The target was a lipoprotein from Erwinia, or possibly one domain of it.

Target sequence: MRNLSFLLMTLCLFSTSAACSSVMVEENWGQFISNIAKGNSQTIAVLPGKIKAISHSITDPQAIELVEAISFALINKPLATLQATEEIGTSADTLVQRFDSGSICSVPAIMSYTKSSVLQYYALATEALKKAGKPAAECLNIMQAAMAEIQQEDERGEMKRGNKSFNSVRASG

Starting binder sequence: NDGGDGDDERREFLKKAFRRNGRTQMEVMEQKEEFKQEAEENGLENDEDVQRIIAIMRAILDILLAIEKILRELLK

Predicted structure:
């Protein structure tokens, strides 16, 4: 019984690397999300390692925020973002893979946004991807296909339910 | 004869399903969180039927993730 307390203290000491991962998930989450969305190069460069470390511990709201932040990062730093999302895609873990290029380029977060915000995001993101050239061409093709599908669904009278706006993040850029 | 064209149509269908499945996952996560928040605002967060509905929404997300895994395997 008393040796269990010492065992727990020893496990805490051995989990220094795990404690660093837990600190990244719990500490400064808002700053992490904001840095991604703004296109902070250092945060985007370490994104694959961070996502692999936290993928099984983040909540559904946190996963939504992360997808949204990476989607904004495509506008601000398209090539660095795609380098990160392609590295993420090398994982076999589906909870990691949901943040890969194929997923992000399909604009999965846009259903929670107003139609005008979705169209604005699409215009800005495709402009950024076109300027980025050949390395971004596959992502551009995926995004165009996804938007054509969404527009066909809209033309069939299906309602969009989102009330979020992308402009609040873009006000300073 | 039709292996080339049929494979292209099948692959495009699967790609469309993958993209739609990802959007559906996001919608279900949002709906679940809205439902939980409304239940809490009405003092029903511990209601047995409300918790059963939330559990069903979680199960739907698990199925959509399993579908994503299959679609990724088929698109390799």
């Amino acid at each position: 019984m008393r040796n269990l307390s010492f065992l727990l203290m020893t496990l805490c000491l051995f989990s220094t690397s795990a404690a660093c991962s837990s600190v990244m998930v719990e500490e400064n989450w808002g700053q992490f999300i904001s840095n991604i969305a703004k296109g902070n190069s250092q945060t985007i460069a370490v994104l694959p390692g961070k996502i692999k470390a936290i993928s099984h511990s983040i909540t559904d709201p946190q996963a939504i925020e992360l997808v949204e932040a990476i989607s904004f990062a495509l506008i601000n730093k398209p090539l660095a973002t795609l380098q990160a999302t392609e590295e993420i895609g090398t994982s076999a873990d589906t909870l990691v893979q949901r943040f890969d290029s194929g997923s992000i380029c399909s604009v999965p977060a846009i259903m929670s946004y107003t139609k005008s915000s979705v169209l604005q995001y699409y215009a800005l993101a495709t402009e950024a991807l076109k300027k980025a050239g050949k390395p971004a061409a596959e992502c551009l093709n995926i995004m165009q296909a996804a938007m054509a599908e969404i527009q066909q669904e809209d033309e069939r009278g299906e309602m969009k339910r989102g009330n979020k706006s992308f402009n609040s993040v873009r006000a300073s850029g | 004869n039709d292996g080339g064209d049929g494979d292209d149509e099948r692959r495009e269908f699967l790609k469309k399903a993958f993209r739609r499945n990802g959007r559906t996952q996001m919608e279900v996560m949002e709906q679940k969180e809205e439902f939980k928040q409304e239940a809490e605002e009405n003092g029903l967060e511990n209601d047995e039927d409300v918790q059963r509905i939330i559990a069903i929404m979680r199960a739907i997300l698990d199925i959509l993730l399993a579908i994503e895994k299959i679609l990724r395997e088929l698109l390799k």

All structures and binding effects described here were predicted by computation, and none was measured.

## Variant 1: R19Q+M29F

In the binder's first helix, Arg19 formed a salt bridge with target Glu149 and touched Ser106 and Ala146, while Met29 lay against target Asp60 and Ile64. The predicted effect of R19Q+M29F was strongly negative, and the starting design remained the parent sequence. No reliable binding arrangement emerged. Losing the charge pair or crowding position 29 could have been responsible.

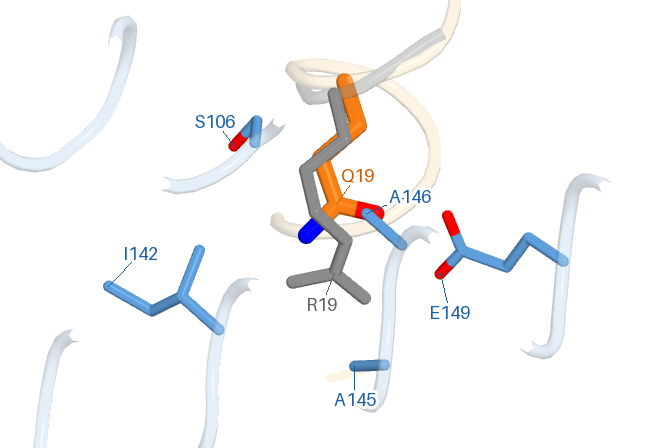
R19Q laid onto the parent's pose near target Ser106, Ala146 and Glu149, with the old side chain gray, the new one orange and target residues blue. In every panel, a dashed line is a polar contact in that particular model; the text counts only contacts that most of the models share.

## Variant 2: G22I+M26W

Also in the first helix, Gly22 only grazed target Pro108, and Met26 rested on Ile64, Val67, Pro108 and Ala109. G22I+M26W came out ahead in the prediction and became the parent sequence. Ile22 reached target Ser103, while Trp26 gave up Ala109 but added Ala63, Arg98 and Phe99. The larger side chains probably covered this mostly nonpolar surface more fully, though their contributions could not be separated.

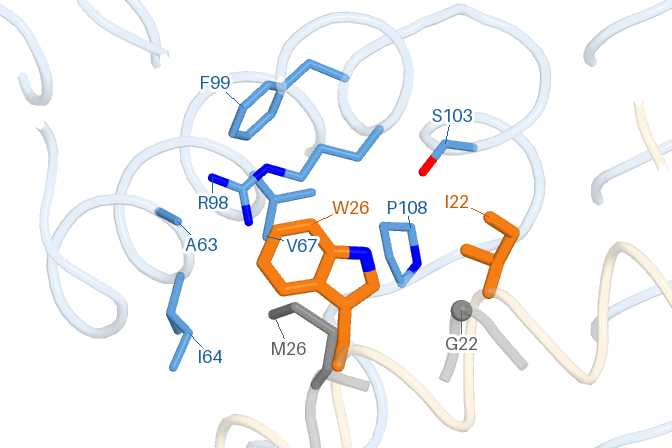
G22I and M26W with target Ile64, Val67, Arg98, Phe99, Ser103 and Pro108.

## Variant 3: M29P+L65M

Met29 contacted target Asp60 and Ile64, and Leu65, in the binder's second helix, brushed target Leu95. M29P+L65M fell far behind the parent in the prediction. Pro29 kept both contacts, and Met65 packed against target Thr94, Leu95 and Arg98, so the contacts offered little explanation. Proline, which lacks a backbone amide hydrogen, may have disrupted the helix here.

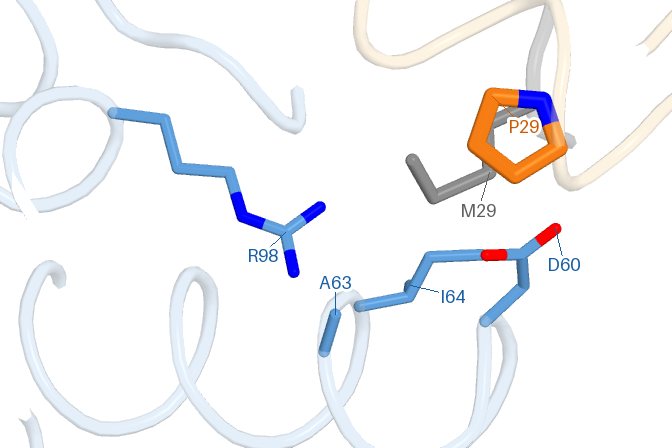
M29P beside target Asp60 and Ile64.

## Variant 4: E27Y+V28F

Glu27 leaned on target Met111, whereas neighboring Val28 had no consistent target contact. For E27Y+V28F the predicted effect was positive, and both mutations entered the parent sequence. Tyr27 stayed on Met111, and Phe28 also made no lasting contact. Binder Ile22 gained target Pro108, and binder Arg23 gained Met111. An aromatic ring plausibly suited methionine better than a carboxylate did, although an indirect effect of Phe28 remained possible.

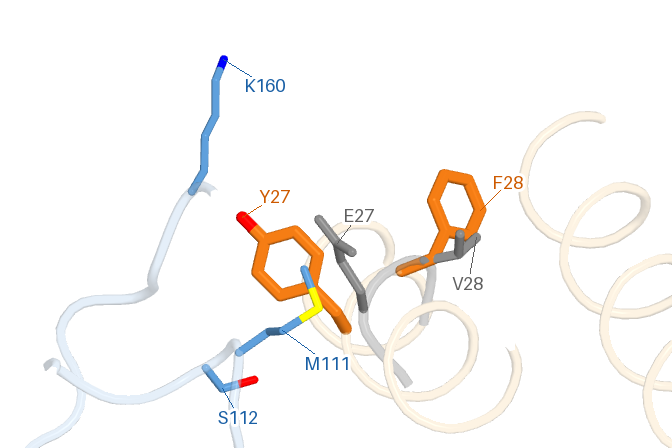
E27Y and V28F near target Met111 and Ser112.

## Variant 5: W26Q+M29L

Trp26 covered the target patch around Ile64, Val67, Phe99 and Pro108, with Met29 nearby on Asp60 and Ile64. W26Q+M29L had a large negative predicted effect. Leu29 preserved its contacts, but Gln26 only skimmed target Ile64, Val67 and Ala109. Replacing the broad ring with a smaller polar group was the likelier cause.

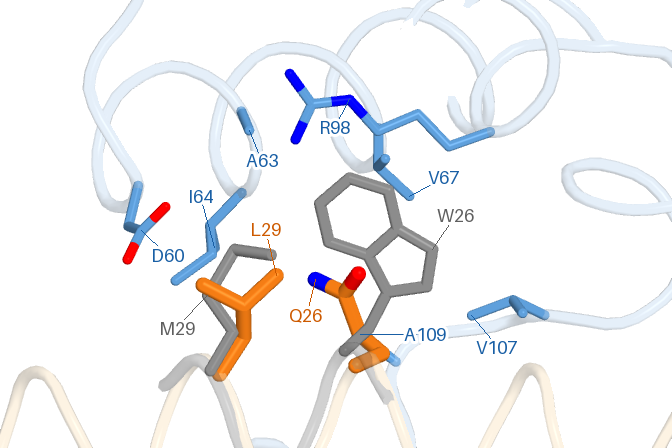
W26Q and M29L with target Asp60, Ile64, Val67 and Ala109.

## Variant 6: R23P+E33V+E68I

Arg23 formed salt bridges with target Glu149 and Glu153 and touched Ile110, Met111 and Ile150. Glu33 lay on target Pro61 and the like-charged Asp60, while binder Glu68, in the second helix, made only glancing contacts around target Gln97.

The prediction put R23P+E33V+E68I ahead, making it the new parent sequence. Pro23 kept Ile110 and Met111 without the salt bridges, Val33 kept Asp60 and Pro61, and Ile68 had no regular target contact. Binder Leu65 gained target Arg98, and binder Lys69 formed a hydrogen bond to the backbone of target Ala92. Relief of repulsion at Asp60 may have helped, as may a compact nonpolar residue at 23, which this part of the helix evidently tolerated.

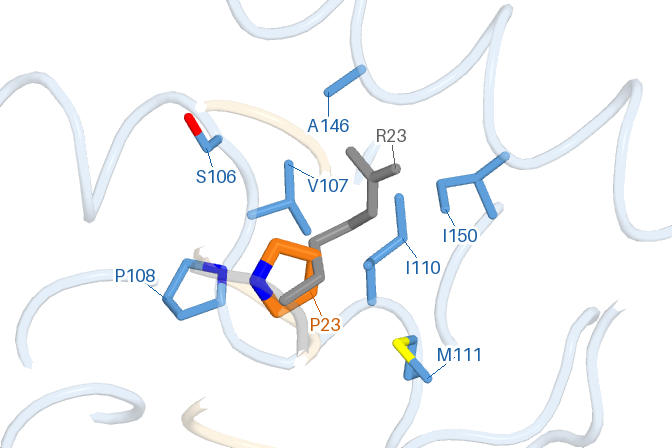
R23P near target Pro108, Ile110, Met111 and Ile150.

## Variant 7: R20Q+K69R

Arg20 paired with target Glu153, and Lys69 bonded to the target's Ala92 backbone. The predicted effect of R20Q+K69R was essentially neutral, and the parent was kept. Gln20 merely approached target Glu149 and Glu153, and Arg69 grazed Thr94 and Gln97. Both original interactions therefore appeared dispensable, unless the mutations offset each other.

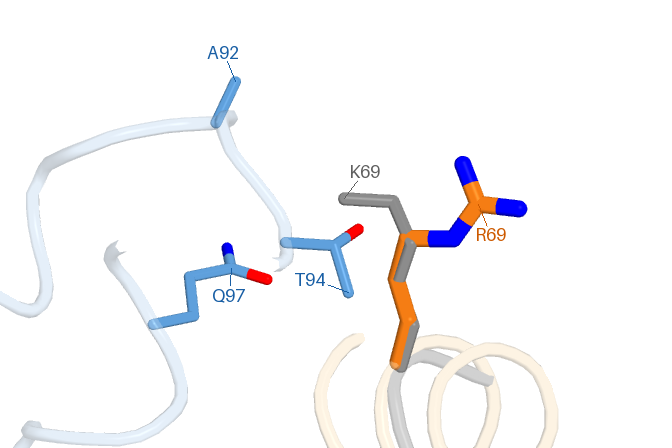
K69R with target Ala92, Thr94 and Gln97.

## Variant 8: I22F+K32R

Ile22 sat against target Ser103, Ser106 and Pro108, and Lys32 formed a salt bridge with target Asp60. I22F+K32R came out far behind in the prediction. Arg32 retained the bridge, whereas Phe22 traded Ser106 and Pro108 for Arg98. Binder Phe18, Leu65 and Lys69 also lost contacts, suggesting that the ring fitted poorly and shifted the interface.

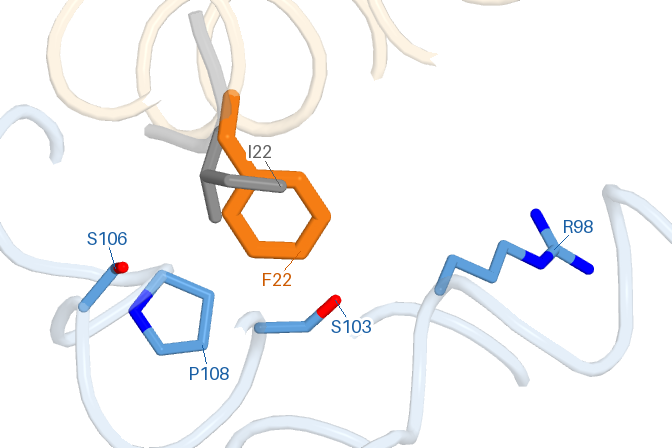
I22F among target Arg98, Ser103, Ser106 and Pro108.

## Variant 9: P23M+W26A+R72K

Pro23 touched target Ile110 and Met111, and Trp26 spanned the patch around Val67 and Phe99. Arg72, in the second helix, formed a salt bridge with target Asp100 and hydrogen bonds to Ser103 and the Gln97 backbone.

Together, P23M+W26A+R72K had a strongly negative predicted effect. Met23 moved to target Ile150, and Ala26 retained only Pro108. Lys72 kept the salt bridge but exchanged its hydrogen bonds for one to the target's Gly89 backbone. Any of these changes could have contributed, with the loss of packing at 26 the most extensive.

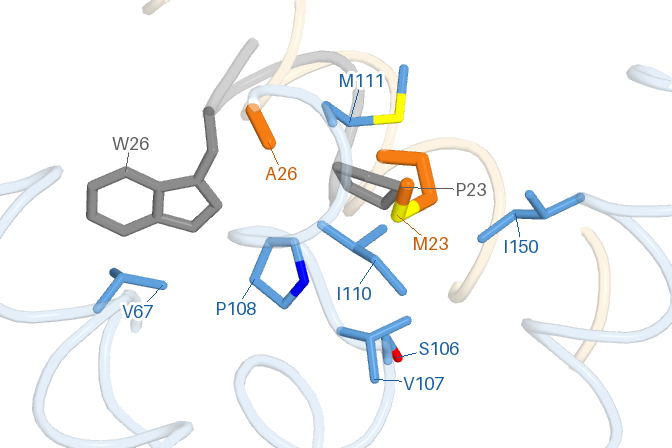
P23M and W26A with target Val67, Pro108, Ile110, Met111 and Ile150.

## Variant 10: I22M+V33E

Ile22 contacted target Ser103, Ser106 and Pro108, while Val33 rested on Asp60 and Pro61. I22M+V33E finished behind the parent in the prediction. Both new residues kept those partners, but Glu33 again placed a negative charge beside Asp60. Repulsion was a likely cause, though methionine's greater flexibility may also have mattered.

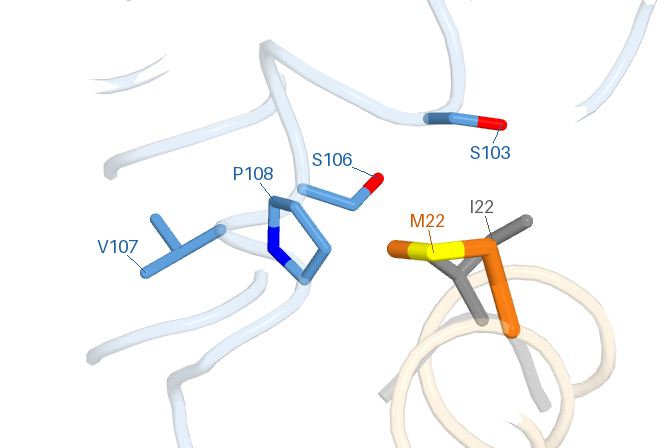
I22M against target Ser103, Ser106 and Pro108.

## Variant 11: P23A+R72F

Pro23 lay on target Ile110 and Met111, and Arg72 linked target Gln97, Asp100 and Ser103. With P23A+R72F, the predicted effect was negative. Ala23 held only Met111, and Phe72 made just faint contact with target Gly89 and Asp100. A phenyl ring can supply neither arginine's charge nor its hydrogen bonds, which probably added to the cost of thinner packing at 23.

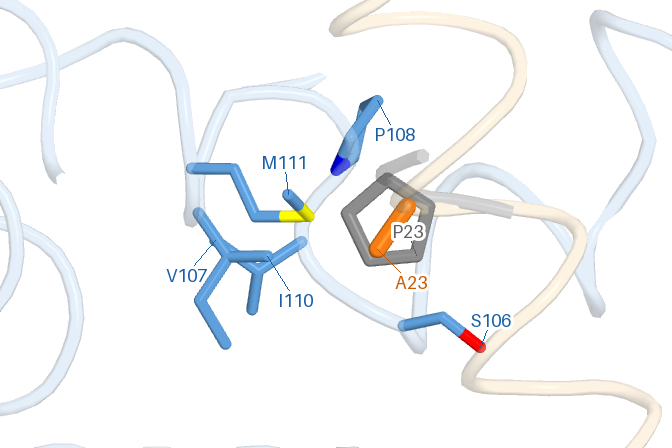
P23A beside target Pro108, Ile110 and Met111.

## Variant 12: F18W+R72E

Phe18, in the first helix, lay over target Gly102, and Arg72 was paired with target Asp100. The prediction placed F18W+R72E far behind, and no dependable complex was obtained. Glutamate would be expected to repel Asp100, and tryptophan may have been too large for the space over Gly102.

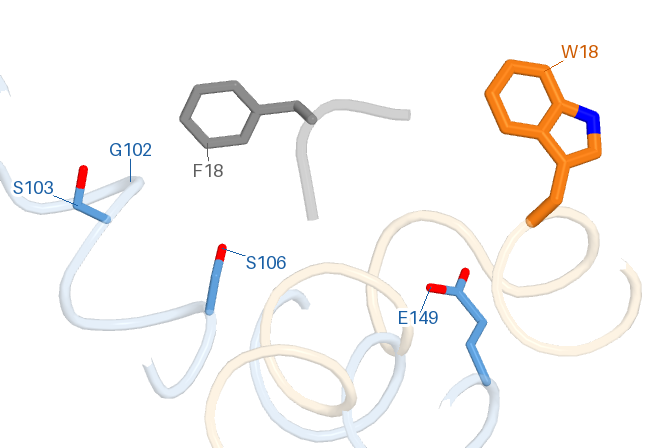
F18W laid onto the parent's pose near target Gly102, Ser103 and Ser106.

## Variant 13: I22Y+P23N

Ile22 and Pro23 together covered target Ser103, Ser106, Pro108, Ile110 and Met111. I22Y+P23N had a negative predicted effect. Tyr22 left Ser106 and Pro108 and formed hydrogen bonds with target Asp100 and the Gln97 backbone, while Asn23 kept only Ile110. Binder Arg72 lost its hydrogen bonds to Gln97 and Ser103, so tyrosine may have competed with it for the same site.

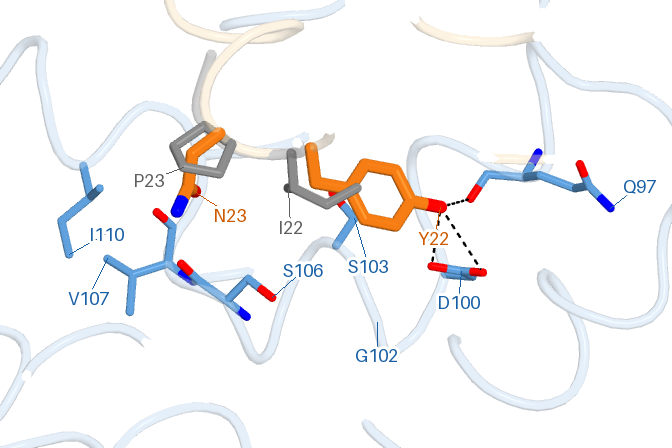
I22Y and P23N with target Gln97, Asp100, Ser103 and Ile110.

## Variant 14: Q25R+Y27W+V33R

Gln25, in the first helix, lightly touched target Arg98; Tyr27 lay on Met111, and Val33 on Asp60 and Pro61. Q25R+Y27W+V33R trailed the parent by a wide margin in the prediction and gave no trustworthy binding mode. Repulsion between Arg25 and target Arg98 was possible, as was crowding at 27 or 33. Placing a positive charge near Asp60 did not rescue the combination.

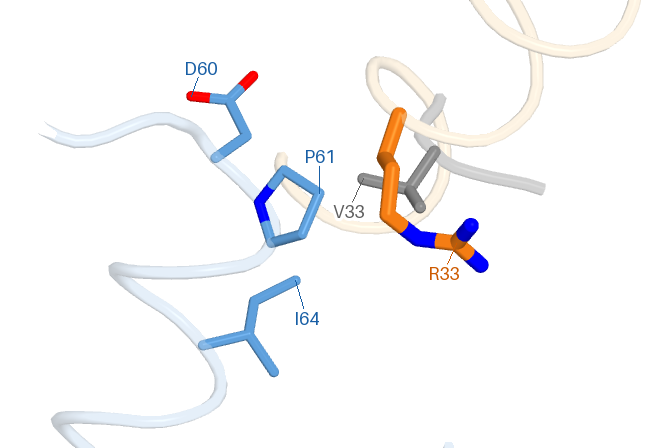
V33R near target Asp60, Pro61 and Ile64.

## Variant 15: I22L+R72Q

Ile22 packed against target Ser103, Ser106 and Pro108, and Arg72 engaged Gln97, Asp100 and Ser103. The predicted effect of I22L+R72Q was large and negative. Leu22 lost Ser106, and Gln72 made only a hydrogen bond to Asp100. A shorter, neutral amide probably could not replace arginine's network, although the altered branching at 22 may have shared the cost.

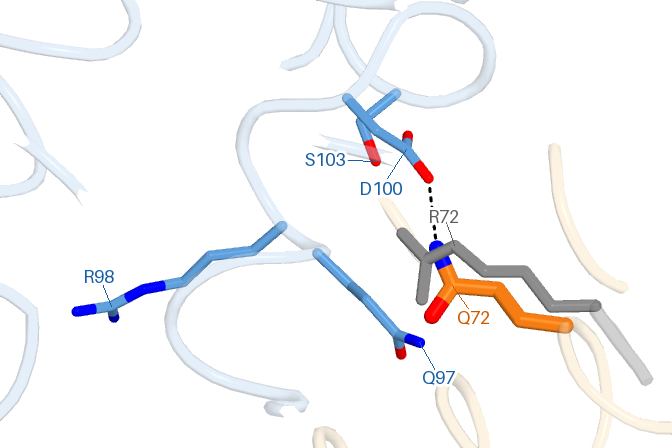
R72Q with target Gln97, Asp100 and Ser103.

## Variant 16: W26V+E30L

Trp26 occupied the patch around target Val67 and Phe99. One helical turn along, Glu30 touched target Ile64 and paired with Lys164, but sat near the target's like-charged Glu68. W26V+E30L ended far behind in the prediction. Val26 reached only Pro108, Leu30 packed against Ile64 and Met111, and binder Arg19 lost its bridge to target Glu149. The added nonpolar contact at 30 apparently could not compensate for the missing ring and charge pairs.

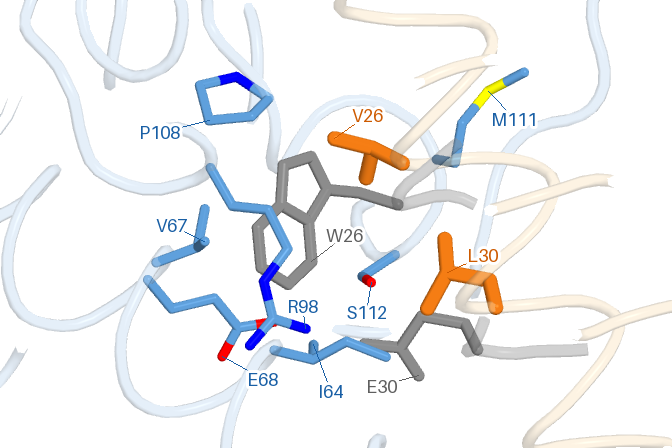
W26V and E30L with target Ile64, Val67, Glu68, Pro108 and Met111.

## Variant 17: R20S+V33P

Arg20 formed a salt bridge with target Glu153, and Val33 contacted Asp60 and Pro61. For R20S+V33P the predicted effect was strongly negative, with no reliable placement of the binder. Since variant 7 had lost the same bridge without evident cost, helix distortion by Pro33 was the more plausible cause.

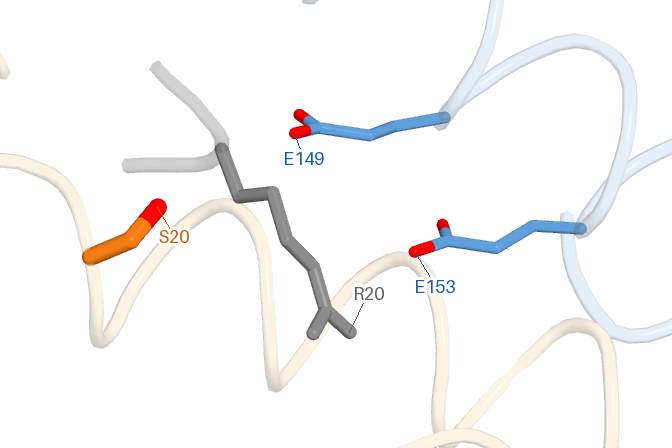
R20S laid onto the parent's pose near target Glu149 and Glu153.

## Variant 18: L65Y+K69L

Leu65 lay against target Thr94 and Arg98, and Lys69 donated a hydrogen bond to the target's Ala92 backbone. L65Y+K69L came out behind in the prediction. Tyr65 replaced that packing with a hydrogen bond to Arg98, while Leu69 touched Thr94. Because the Ala92 bond had seemed dispensable, lost packing at 65 may have mattered more.

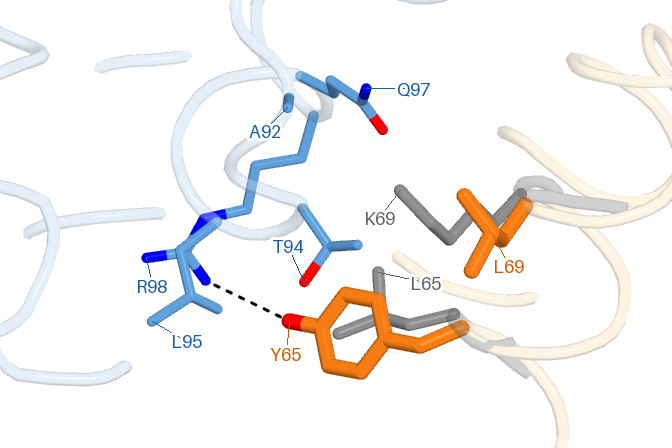
L65Y and K69L with target Ala92, Thr94 and Arg98.

## Final design and target preferences

Variant 6 was the best design overall and came out far ahead of the start in the prediction, with a confidently modelled interface. It carried G22I+R23P+M26W+E27Y+V28F+E33V+E68I.

Final binder sequence: NDGGDGDDERREFLKKAFRRNIPTQWYFMEQKVEFKQEAEENGLENDEDVQRIIAIMRAILDILLAIIKILRELLK

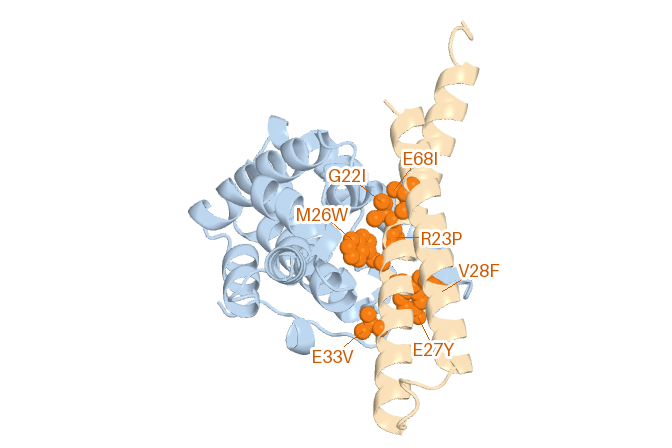
The final complex, with the target pale blue, the binder pale orange and side chains that differ from the start shown as orange spheres.

Every variant combined mutations, so preferences at individual positions remained inferences. The predictions favored a nonpolar core on the binder's first helix, centered on a broad aromatic residue, Trp26, over target Ile64, Val67, Phe99 and Pro108. Around it they favored branched Ile22 against target Ser103, Ser106 and Pro108, compact Pro23 on Ile110 and Met111, Tyr27 on Met111, and small, uncharged Val33 by Asp60 and Pro61. On the second helix they favored Arg72, whose charge and hydrogen bond donors engaged target Asp100, Gln97 and Ser103, and aliphatic Leu65 against Thr94 and Arg98. Binder Phe18, Met29 and the Arg19 bridge to target Glu149 were worth retaining on weaker evidence, while positions 20 and 69 appeared more permissive.

The predictions disfavored variants with smaller residues at 26, aromatic rings at 22, a negative charge at 33, proline at 29 or 33, or any tested replacement for Arg72.